The target is an Fe2OG dioxygenase domain-containing protein from unclassified Caudoviricetes, possibly just one domain of it.

Target sequence: MPKALREVLWALAPDIERCPLGEVCVNRYEPGTGMPEHIDRAYYRHNMVIALNDDGDGIEISGVFHQDRPGEGVVFPIKSEPHGVPPVSKRRYVLIYLYN

Starting minibinder: RRKPRLRPSPRQPGMMEIIFDEGDENDALANNRELQRLLRELVRRFRALRRSGGAPRALARFIAVLIAVLDVVFAALGFHGNWTIVLRR

The two are predicted to dock like this:
């Protein structure tokens, strides 16, 4: 297990006031794949999705497409926001921070 | 020797969750000396970039390189397609 990876990514997490970080995810998408629209089944309050690529792909949140900008994140409430990933054009990596 | 396990992600539809066992010295990834050295070097460079106030885009590209290295390792272990790595304390 890359313990060093966890420590690096945890230390990078942007602060959300009064919402401590609970989990970090790294996602990989194969070209031509995505993620179907859903609402997360989780106990966290906020989902922060930080783009790592700049290939014209992105995330759709409540019908609005947010194009990837490397190093920039989008934040949305987990329990109320349907979201998904339209089929990606190239291999895509994303950081996900989940806050309590 | 154990390699990381896979399961369907309980939260993220269509993703396979890669699960690591903490502290297992027989984990093939944990015992790969060259991979561990590379990760420590990348962490060191990353900390230096952060201290110098590096731009968010440059930081994102550095992290993407780190993850792509892990992706190559996972491909060699037969893990392809859509995956997620969940990191908790």
């Amino acid at each position: 297990m890359p313990k060093a990876l966890r420590e690096v990514l945890w230390a990078l997490a942007p602060d959300i006031e009064r919402c401590p970080l609970g989990e970090v995810c790294v996602n990989r998408y194969e070209p031509g794949t995505g993620m179907p629209e859903h609402i997360d089944r989780a106990y966290y309050r906020h989902n922060m999705v930080i783009a790592l690529n700049d290939d014209g792909d992105g995330i759709e949140i409540s019908g609005v497409f947010h194009q990837d900008r490397p190093g920039e994140g989008v934040v949305f409430p987990i329990k109320s926001e349907p979201h998904g990933v339209p089929p990606v054009s190239k291999r895509r990596y994303v950081l996900i921070y989940l806050y309590n | 020797r154990r390699k990381p396990r896979l399961r369907p992600s309980p939260r993220q539809p269509g993703m396979m969750e890669i699960i690591f066992d903490e502290g297992d010295e027989n984990d093939a990834l944990a015992n790969n000396r060259e991979l561990q050295r590379l990760l420590r070097e990348l962490v060191r460079r990353f900390r230096a970039l952060r201290r110098s106030g590096g731009a968010p885009r440059a930081l994102a590209r550095f992290i993407a390189v780190l993850i792509a290295v892990l992706d190559v390792v996972f491909a060699a272990l037969g893990f392809h397609g859509n995956w997620t790595i969940v990191l908790r304390r």

All structures and binding effects here are computed rather than measured, so they could be mistaken.

## Position 32

The first mutant changes N to S at position 32, a binder loop residue with no lasting target contact. Binding with this replacement is predicted to hold. S32 also stays clear of the target, which likely explains the indifference. The starting design remains the current lead.

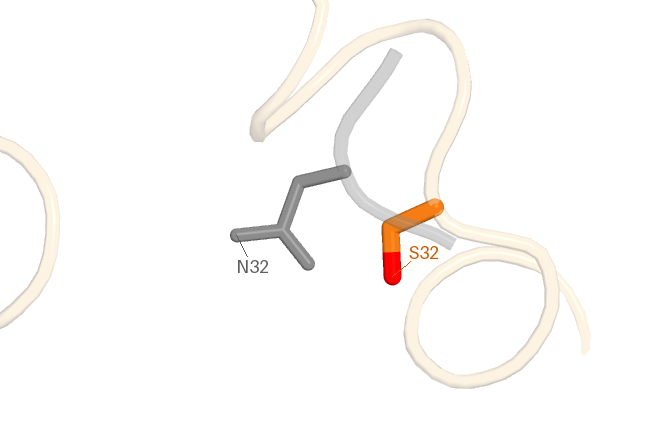
N to S at position 32, with no target residue near enough to draw; close-ups show old side chains in gray, new ones in orange and target residues in blue. Only one of the repeated predictions is pictured each time, with dashes for its possible hydrogen bonds; the text follows the consensus of the predictions, so the two can differ.

## Three helix charges

This mutant changes D to E at position 27, E to R at 34 and R to E at 45. Binder D27 grazes target M1, while the other two make no steady contact.

The variant probably binds about as strongly, by the prediction. None of the new side chains engages the target, so even the charge reversals seem to matter little. The current lead stays.

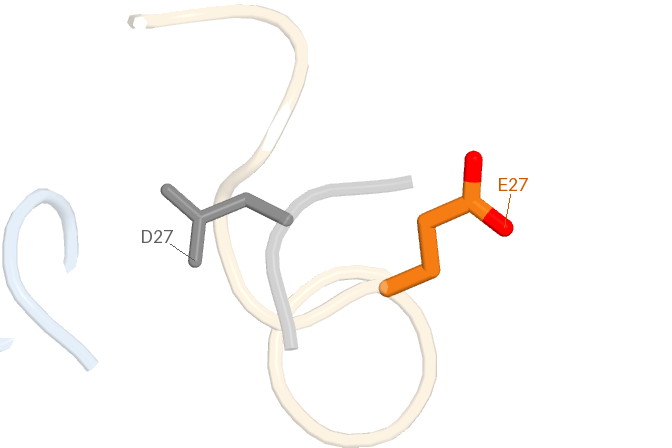
D to E at position 27, with the old binder overlaid on the new pose and no target residue close enough to show.

## Positions 11, 66 and 89

The replacements are R to K at position 11, L to V at 66 and R to L at 89. Binder R11 forms a salt bridge with target D40 and touches L98. Binder L66 rests on target L5, and binder R89 lies against target W10, near the positive R6.

The predicted binding verdict: improved. Binder K11 pairs with target E23 instead and touches A42, while V66 only brushes target L5. Binder L89 keeps the contact with target W10 without placing like charges together. That may help, but no replacement is isolated. All three enter the current lead.

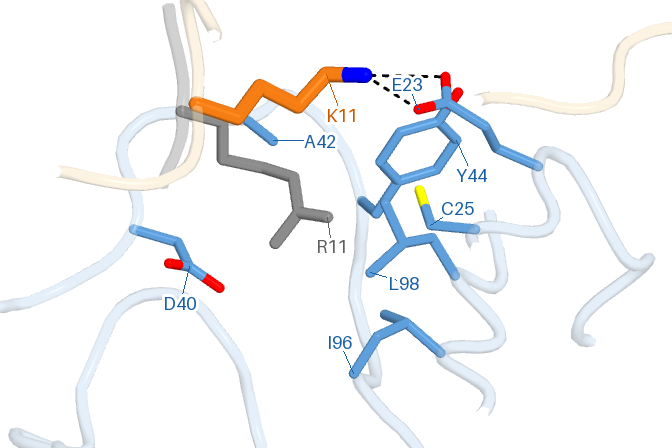
R to K at position 11, with target E23, D40, A42 and L98 among the residues shown.

## Position 11 alone

Next comes K to R at position 11, where the binder's loop lysine pairs with target E23 and touches A42. Binding with this reversal is predicted to improve.

Binder R11 regains target D40 and L98 while keeping A42. Arginine's longer reach and broad, charged tip plausibly suit this spot, and the previous gain likely came despite the lysine. This mutant becomes the current lead.

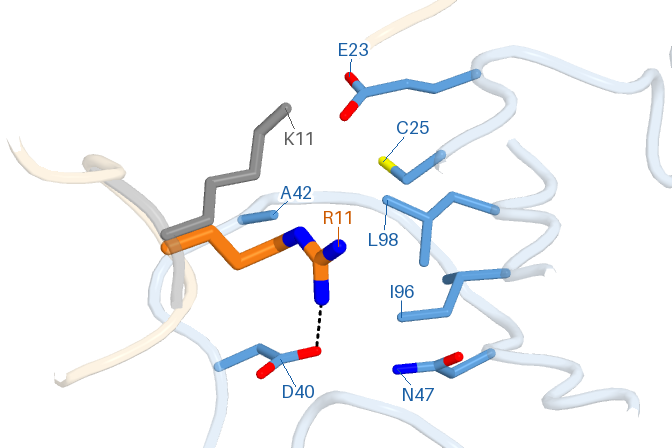
K to R at position 11, near target E23, D40, A42 and L98.

## The first helix and the tail

Here the binder takes D to E at position 27, A to R at 30 and L to R at 89. The first two have no steady partner, and L89 touches target R6 and W10.

The modelled variant probably binds about as strongly. Binder E27 and R30 stay off the target, while R89 keeps target W10 and finds a salt bridge with E7. Charge repulsion at 89 therefore looks like an incomplete explanation for the earlier gain. The current lead is unchanged.

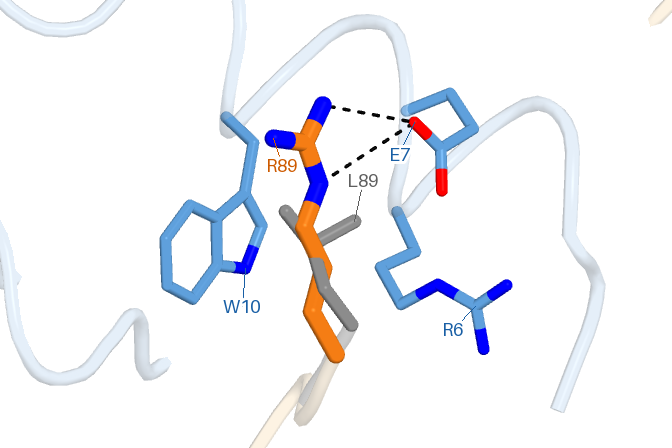
L to R at position 89, beside target R6, E7 and W10.

## Positions 63, 68 and 88

This mutant combines I to L at position 63, A to V at 68 and R to F at 88. In the binder's third helix, I63 touches target L9 and L52, and A68 touches target Y93. Binder R88 hydrogen-bonds through its backbone to target R6.

The computed binding verdict: much worse. Binder L63 trades target L9 for L12, V68 still meets target Y93, and F88 keeps the backbone bond while touching target E23. Altered helix packing could be responsible, but the contacts show no clear culprit. The mutant is dropped.

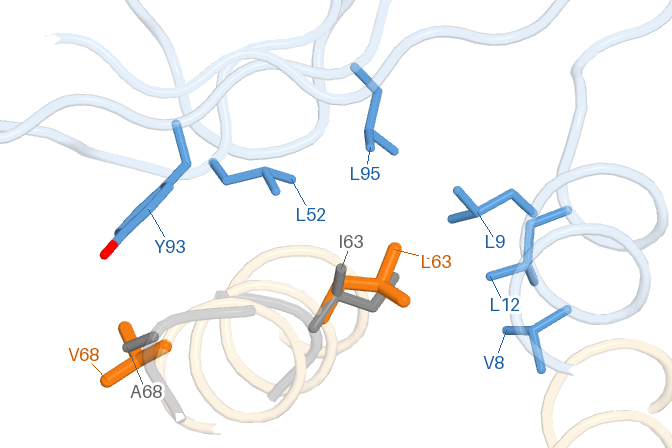
I to L at position 63 and A to V at 68, with target L9, L12, L52 and Y93.

## Positions 42, 68 and 81

The replacements are L to F at position 42, A to K at 68 and G to E at 81. Binder L42 sits against target L5 and V8, A68 meets target Y93, and the backbone of G81 bonds to target R28.

Binding with this trio is expected to hold. Binder F42 keeps both hydrophobic partners, K68 leaves the target, and E81 only skims target R28 and E30. New backbone bonds from binder F20 and D21 to target R6 may offset the losses. The current lead stands.

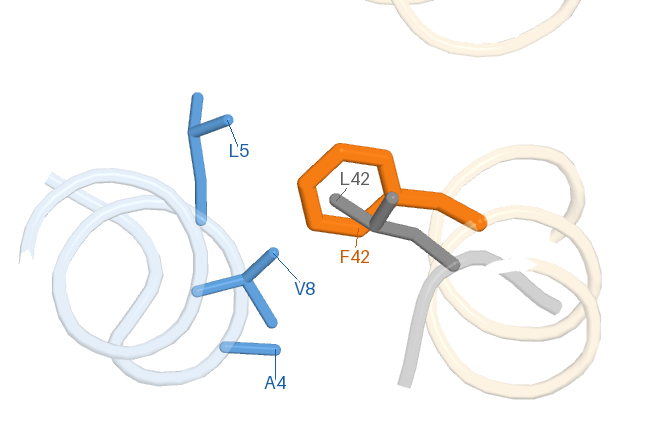
L to F at position 42, against target A4, L5 and V8.

## Positions 25, 82 and 88

Now the binder gets E to H at position 25, N to T at 82 and R to M at 88. Its E25 bonds to the backbone of target M1, and its R88 backbone bonds to target R6. Binder N82 touches target Y29 and T33, hydrogen-bonding to T33 and the E30 backbone.

This variant is predicted to bind far less strongly. Binder H25 lets go of the target, and T82 keeps its hydrogen bonds but no longer nestles against target T33. Binder M88 retains its backbone bond. Either loss could contribute, and none of the replacements is kept.

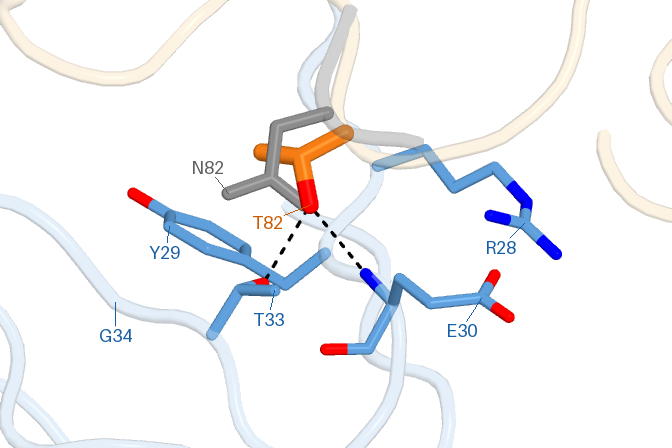
N to T at position 82, with target Y29, E30 and T33.

## Three leucines

This mutant changes F to L at position 46, T to L at 84 and R to L at 88. Binder F46 covers target V8, A11 and L12. On the binder's last strand, T84 hydrogen-bonds to target N27 and R88 to target R6.

The predicted verdict on binding: sharply worsened. The binder shifts its pose, with L46 reaching only target V8, L84 touching target V26 and L88 touching target H38. Binder Q12 and P13 also lose target M35. Less hydrophobic cover and missing hydrogen bonds are plausible causes, though inseparable here. The current lead stays.

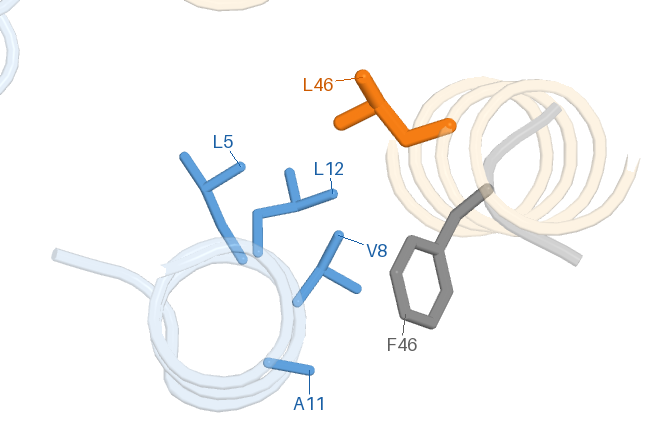
F to L at position 46, facing target L5, V8, A11 and L12.

## Position 71

The sole replacement is D to N at position 71, in the binder's third helix. D71 forms salt bridges with target R28 and R91 and a hydrogen bond with Y93. Binding with asparagine is predicted to worsen greatly.

Binder N71 still bonds to target R28, but loses R91 and Y93. The two side chains are nearly the same size, so the negative charge is very likely what this arginine-lined site needs. The current lead keeps D71.

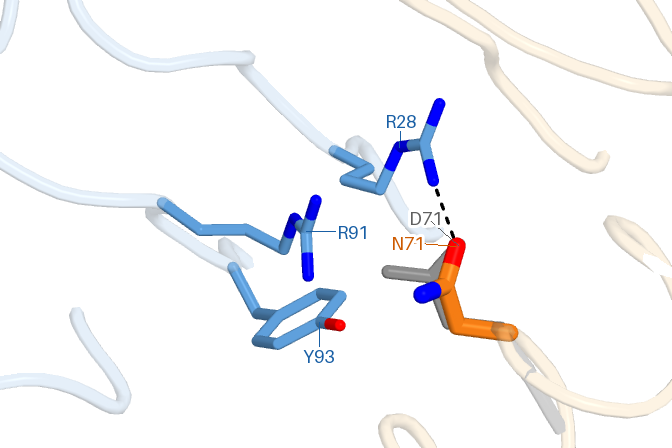
D to N at position 71, with target R28, R91 and Y93.

## Positions 13, 15 and 87

The replacements are P to K at position 13, M to F at 15 and L to A at 87. Binder P13 touches target M35, P36 and H38, and binder M15 touches target N27, Y29 and M35. Binder L87 contacts target M1, R6, L9 and W10 and pairs backbones with V24.

In the model, this variant probably binds about as strongly. Binder K13 keeps only target H38, F15 adds target R28, and A87 loses some packing but preserves the backbone pairing. Binder R11 also swaps target D40 for E23. Gains and losses may cancel, and the current lead remains.

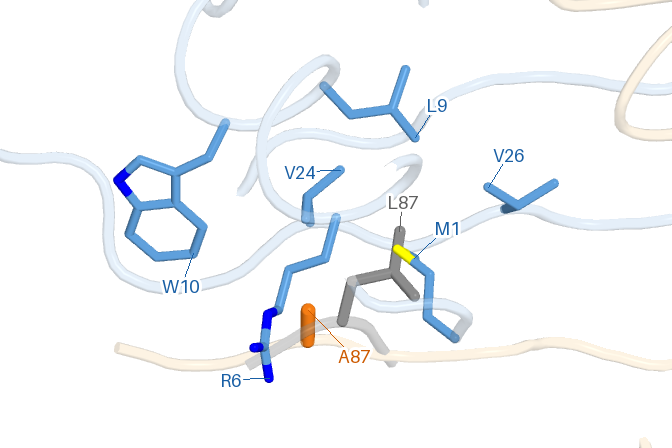
L to A at position 87, with target M1, R6, L9, W10 and V24.

## Position 88 alone

This mutant changes R to V at position 88, where the binder's backbone bonds to target R6. The computed binding verdict: steady.

Binder V88 makes the same bond, which needs no particular side chain. Arginine thus looks dispensable, hinting that the earlier drops involving this position may owe more to the accompanying replacements. The current lead retains R88.

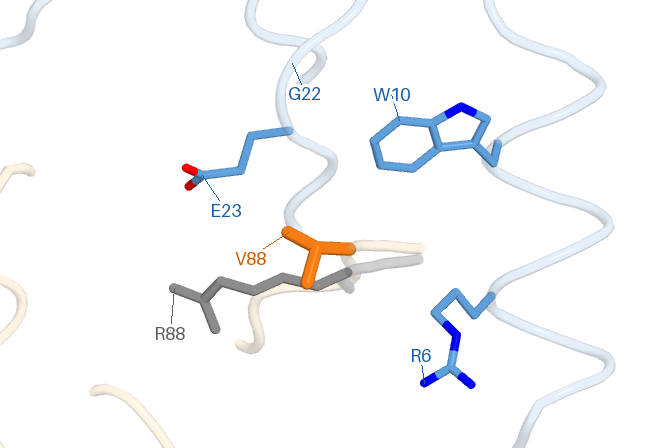
R to V at position 88, near target R6, W10, G22 and E23.

## Positions 6, 55 and 66

Here the binder takes L to I at position 6, A to S at 55 and V to L at 66. The first two make no steady target contact, and V66 just grazes target L5.

Binding with these replacements is predicted to improve. Binder I6 and S55 stay off the target, but the longer L66 reaches target L9 and L52. Better filling of this hydrophobic patch is a likely reason, though it is not tested alone, and binder F20 and D21 also gain backbone bonds to target R6. This mutant becomes the current lead.

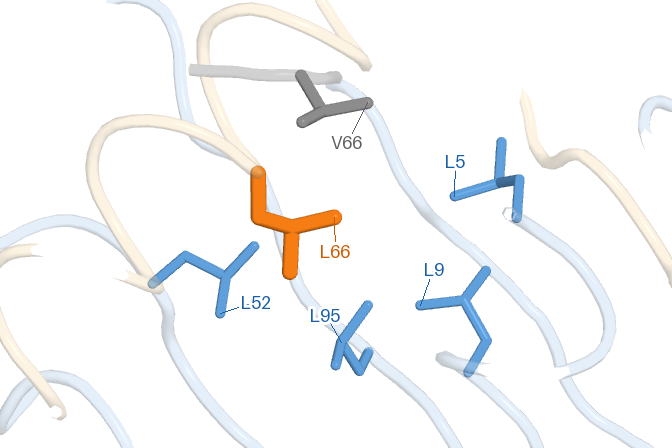
V to L at position 66, among target L5, L9, L52 and L95.

## Positions 24, 71 and 82

The replacements are D to G at position 24, D to S at 71 and N to R at 82. Binder D24 pairs backbones with target M1, D71 holds target R91 and Y93, and N82 engages target Y29, E30 and T33.

The variant is expected to bind much less strongly. Binder G24 and S71 keep only glancing contacts, and R82 gives up target E30 and T33 for the G34 backbone. Losing the charge at 71 could suffice, as the asparagine mutant suggests. The current lead stands.

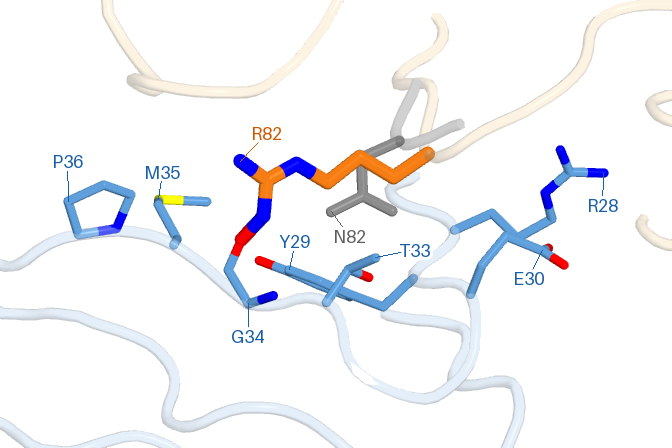
N to R at position 82, with target Y29, E30, T33 and G34.

## Positions 11, 29 and 39

This mutant has R to F at position 11, L to K at 29 and L to Q at 39. Binder R11 engages target H38, D40, A42 and L98. Both binder leucines touch target P2, and L39 also meets target L5.

The modelled binding verdict: much worse. Binder F11 lies against target R41 and A42 with no salt bridge, K29 loses contact, and Q39 trades target L5 for A4. Making both leucines polar may cost hydrophobic contact, but the blame cannot be divided. The mutant is set aside.

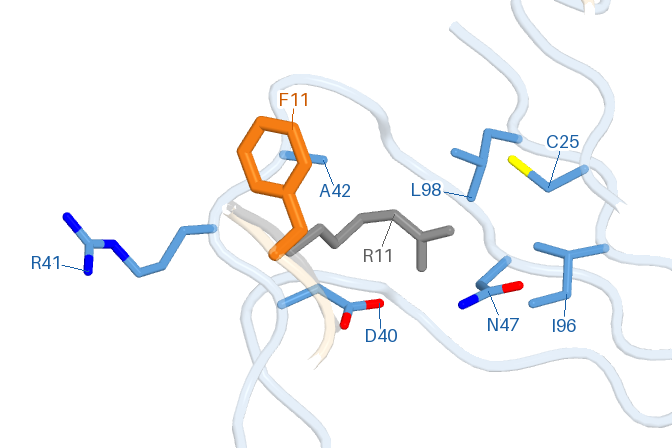
R to F at position 11, with target D40, R41, A42 and L98.

## Positions 11, 39 and 88

Next are R to H at position 11, L to I at 39 and R to Y at 88. Binder R11 and L39 start from the contacts just described, while R88 bonds to target R6 and forms a salt bridge with E23.

Binding with this set is predicted to hold. Binder H11 keeps only target A42, I39 retains its partners and adds target A4, and Y88 keeps its backbone bond while resting on target E23. Both salt bridges vanish, so neither seems essential when the nearby packing survives. The current lead is unchanged.

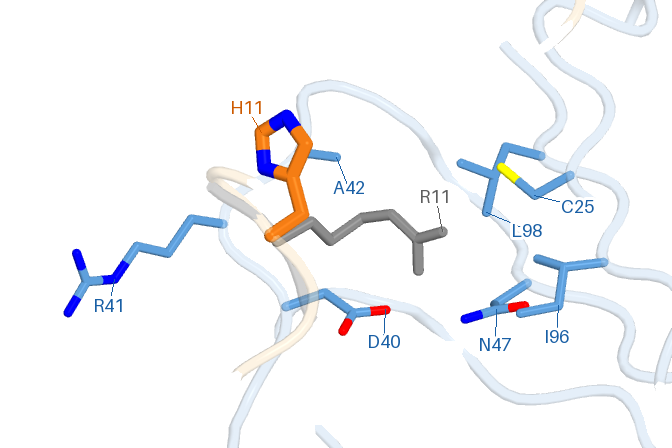
R to H at position 11, near target D40, A42 and L98.

## Positions 50, 81 and 86

The binder now takes R to Y at position 50, G to L at 81 and V to M at 86. Its R50 has no steady partner, its G81 backbone bonds to target R28, and its V86 touches target E23 and C25.

This variant is predicted to bind far less strongly. Binder Y50 stays off the target, M86 keeps the same partners, and L81 loses the backbone bond. Glutamate at 81 loses that bond too without a predicted penalty, so the contacts do not explain this drop. The current lead stays.

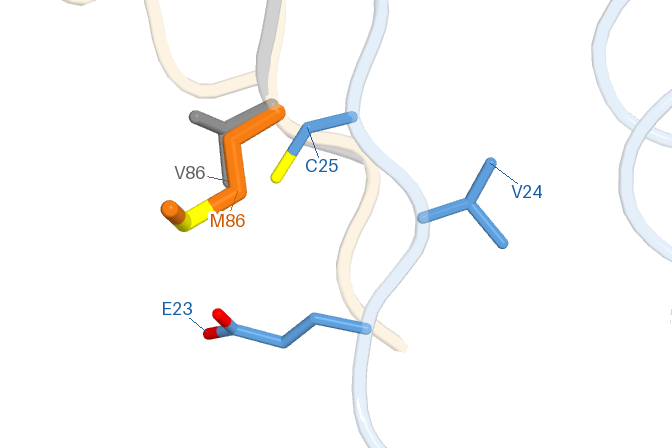
V to M at position 86, over target E23, V24 and C25.

## Positions 35, 74 and 82

The replacements are L to V at position 35, F to Y at 74 and N to Q at 82. Binder L35 brushes target P2, F74 lies against target R28 and Y93, and N82 engages target Y29, E30 and T33.

The predicted binding verdict: steady. Binder V35 still brushes target P2, and Y74 adds a hydrogen bond to the target's V26 backbone. Binder Q82 loses target Y29 and E30 and gains G34, but stays bonded and snug against T33. Threonine and arginine both lose that snug fit, so it may matter. The current lead remains.

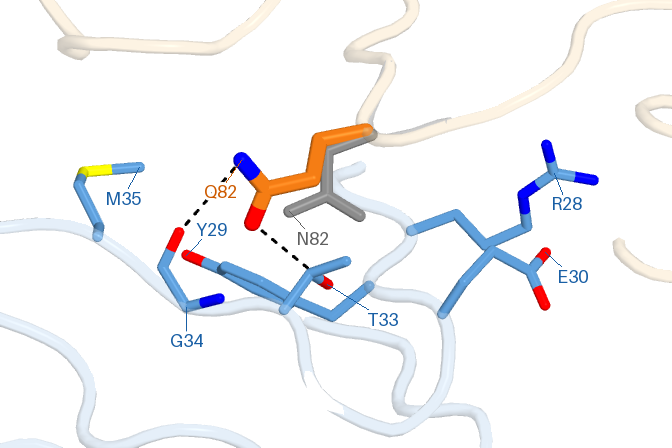
N to Q at position 82, with target Y29, E30, T33 and G34.

## What this target wants

The best design is the mutant made at positions 6, 55 and 66, predicted to bind far better than the start. With the reversals at 11 and 66, its net replacements are just L to I at position 6, A to S at 55 and R to L at 89. Only the last touches the target, and the contacts do not fully explain so large a gain.

Final sequence: RRKPRIRPSPRQPGMMEIIFDEGDENDALANNRELQRLLRELVRRFRALRRSGGSPRALARFIAVLIAVLDVVFAALGFHGNWTIVLRL

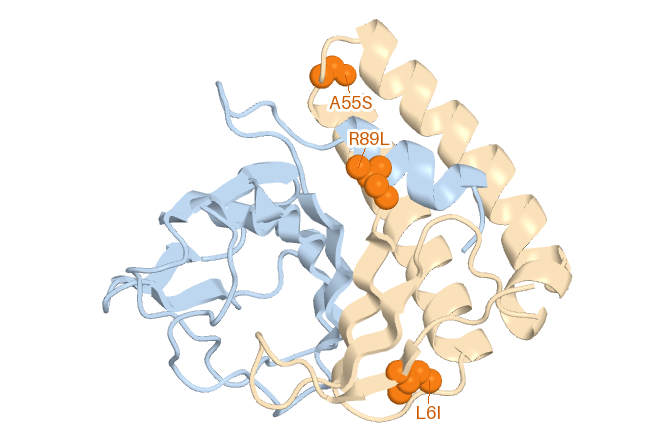
The final complex, with the target in pale blue, the binder in pale orange and side chains that differ from the start as orange spheres.

The predictions most clearly favor a negative charge at binder position 71, facing target R91 and Y93, with R28 nearby. They also prefer arginine to lysine at binder position 11, beside target D40, although histidine is tolerated in one combination.

The modelled interface rests on the binder's last strand pairing with target V24, V26 and R28. Along that strand, the predictions lean toward an amide at 82 for target T33 and a hydrogen-bonding threonine at 84 for target N27, while 88 can vary. They also favor hydrophobic side chains at binder positions 39, 46, 63 and 66, covering target L5, V8, L9, L12 and L52, though this evidence comes from combined replacements.

The main thing to avoid is neutralizing binder D71. Shrinking binder F46 or making L29 and L39 polar also looks risky, since each appears in a mutant with much weaker predicted binding.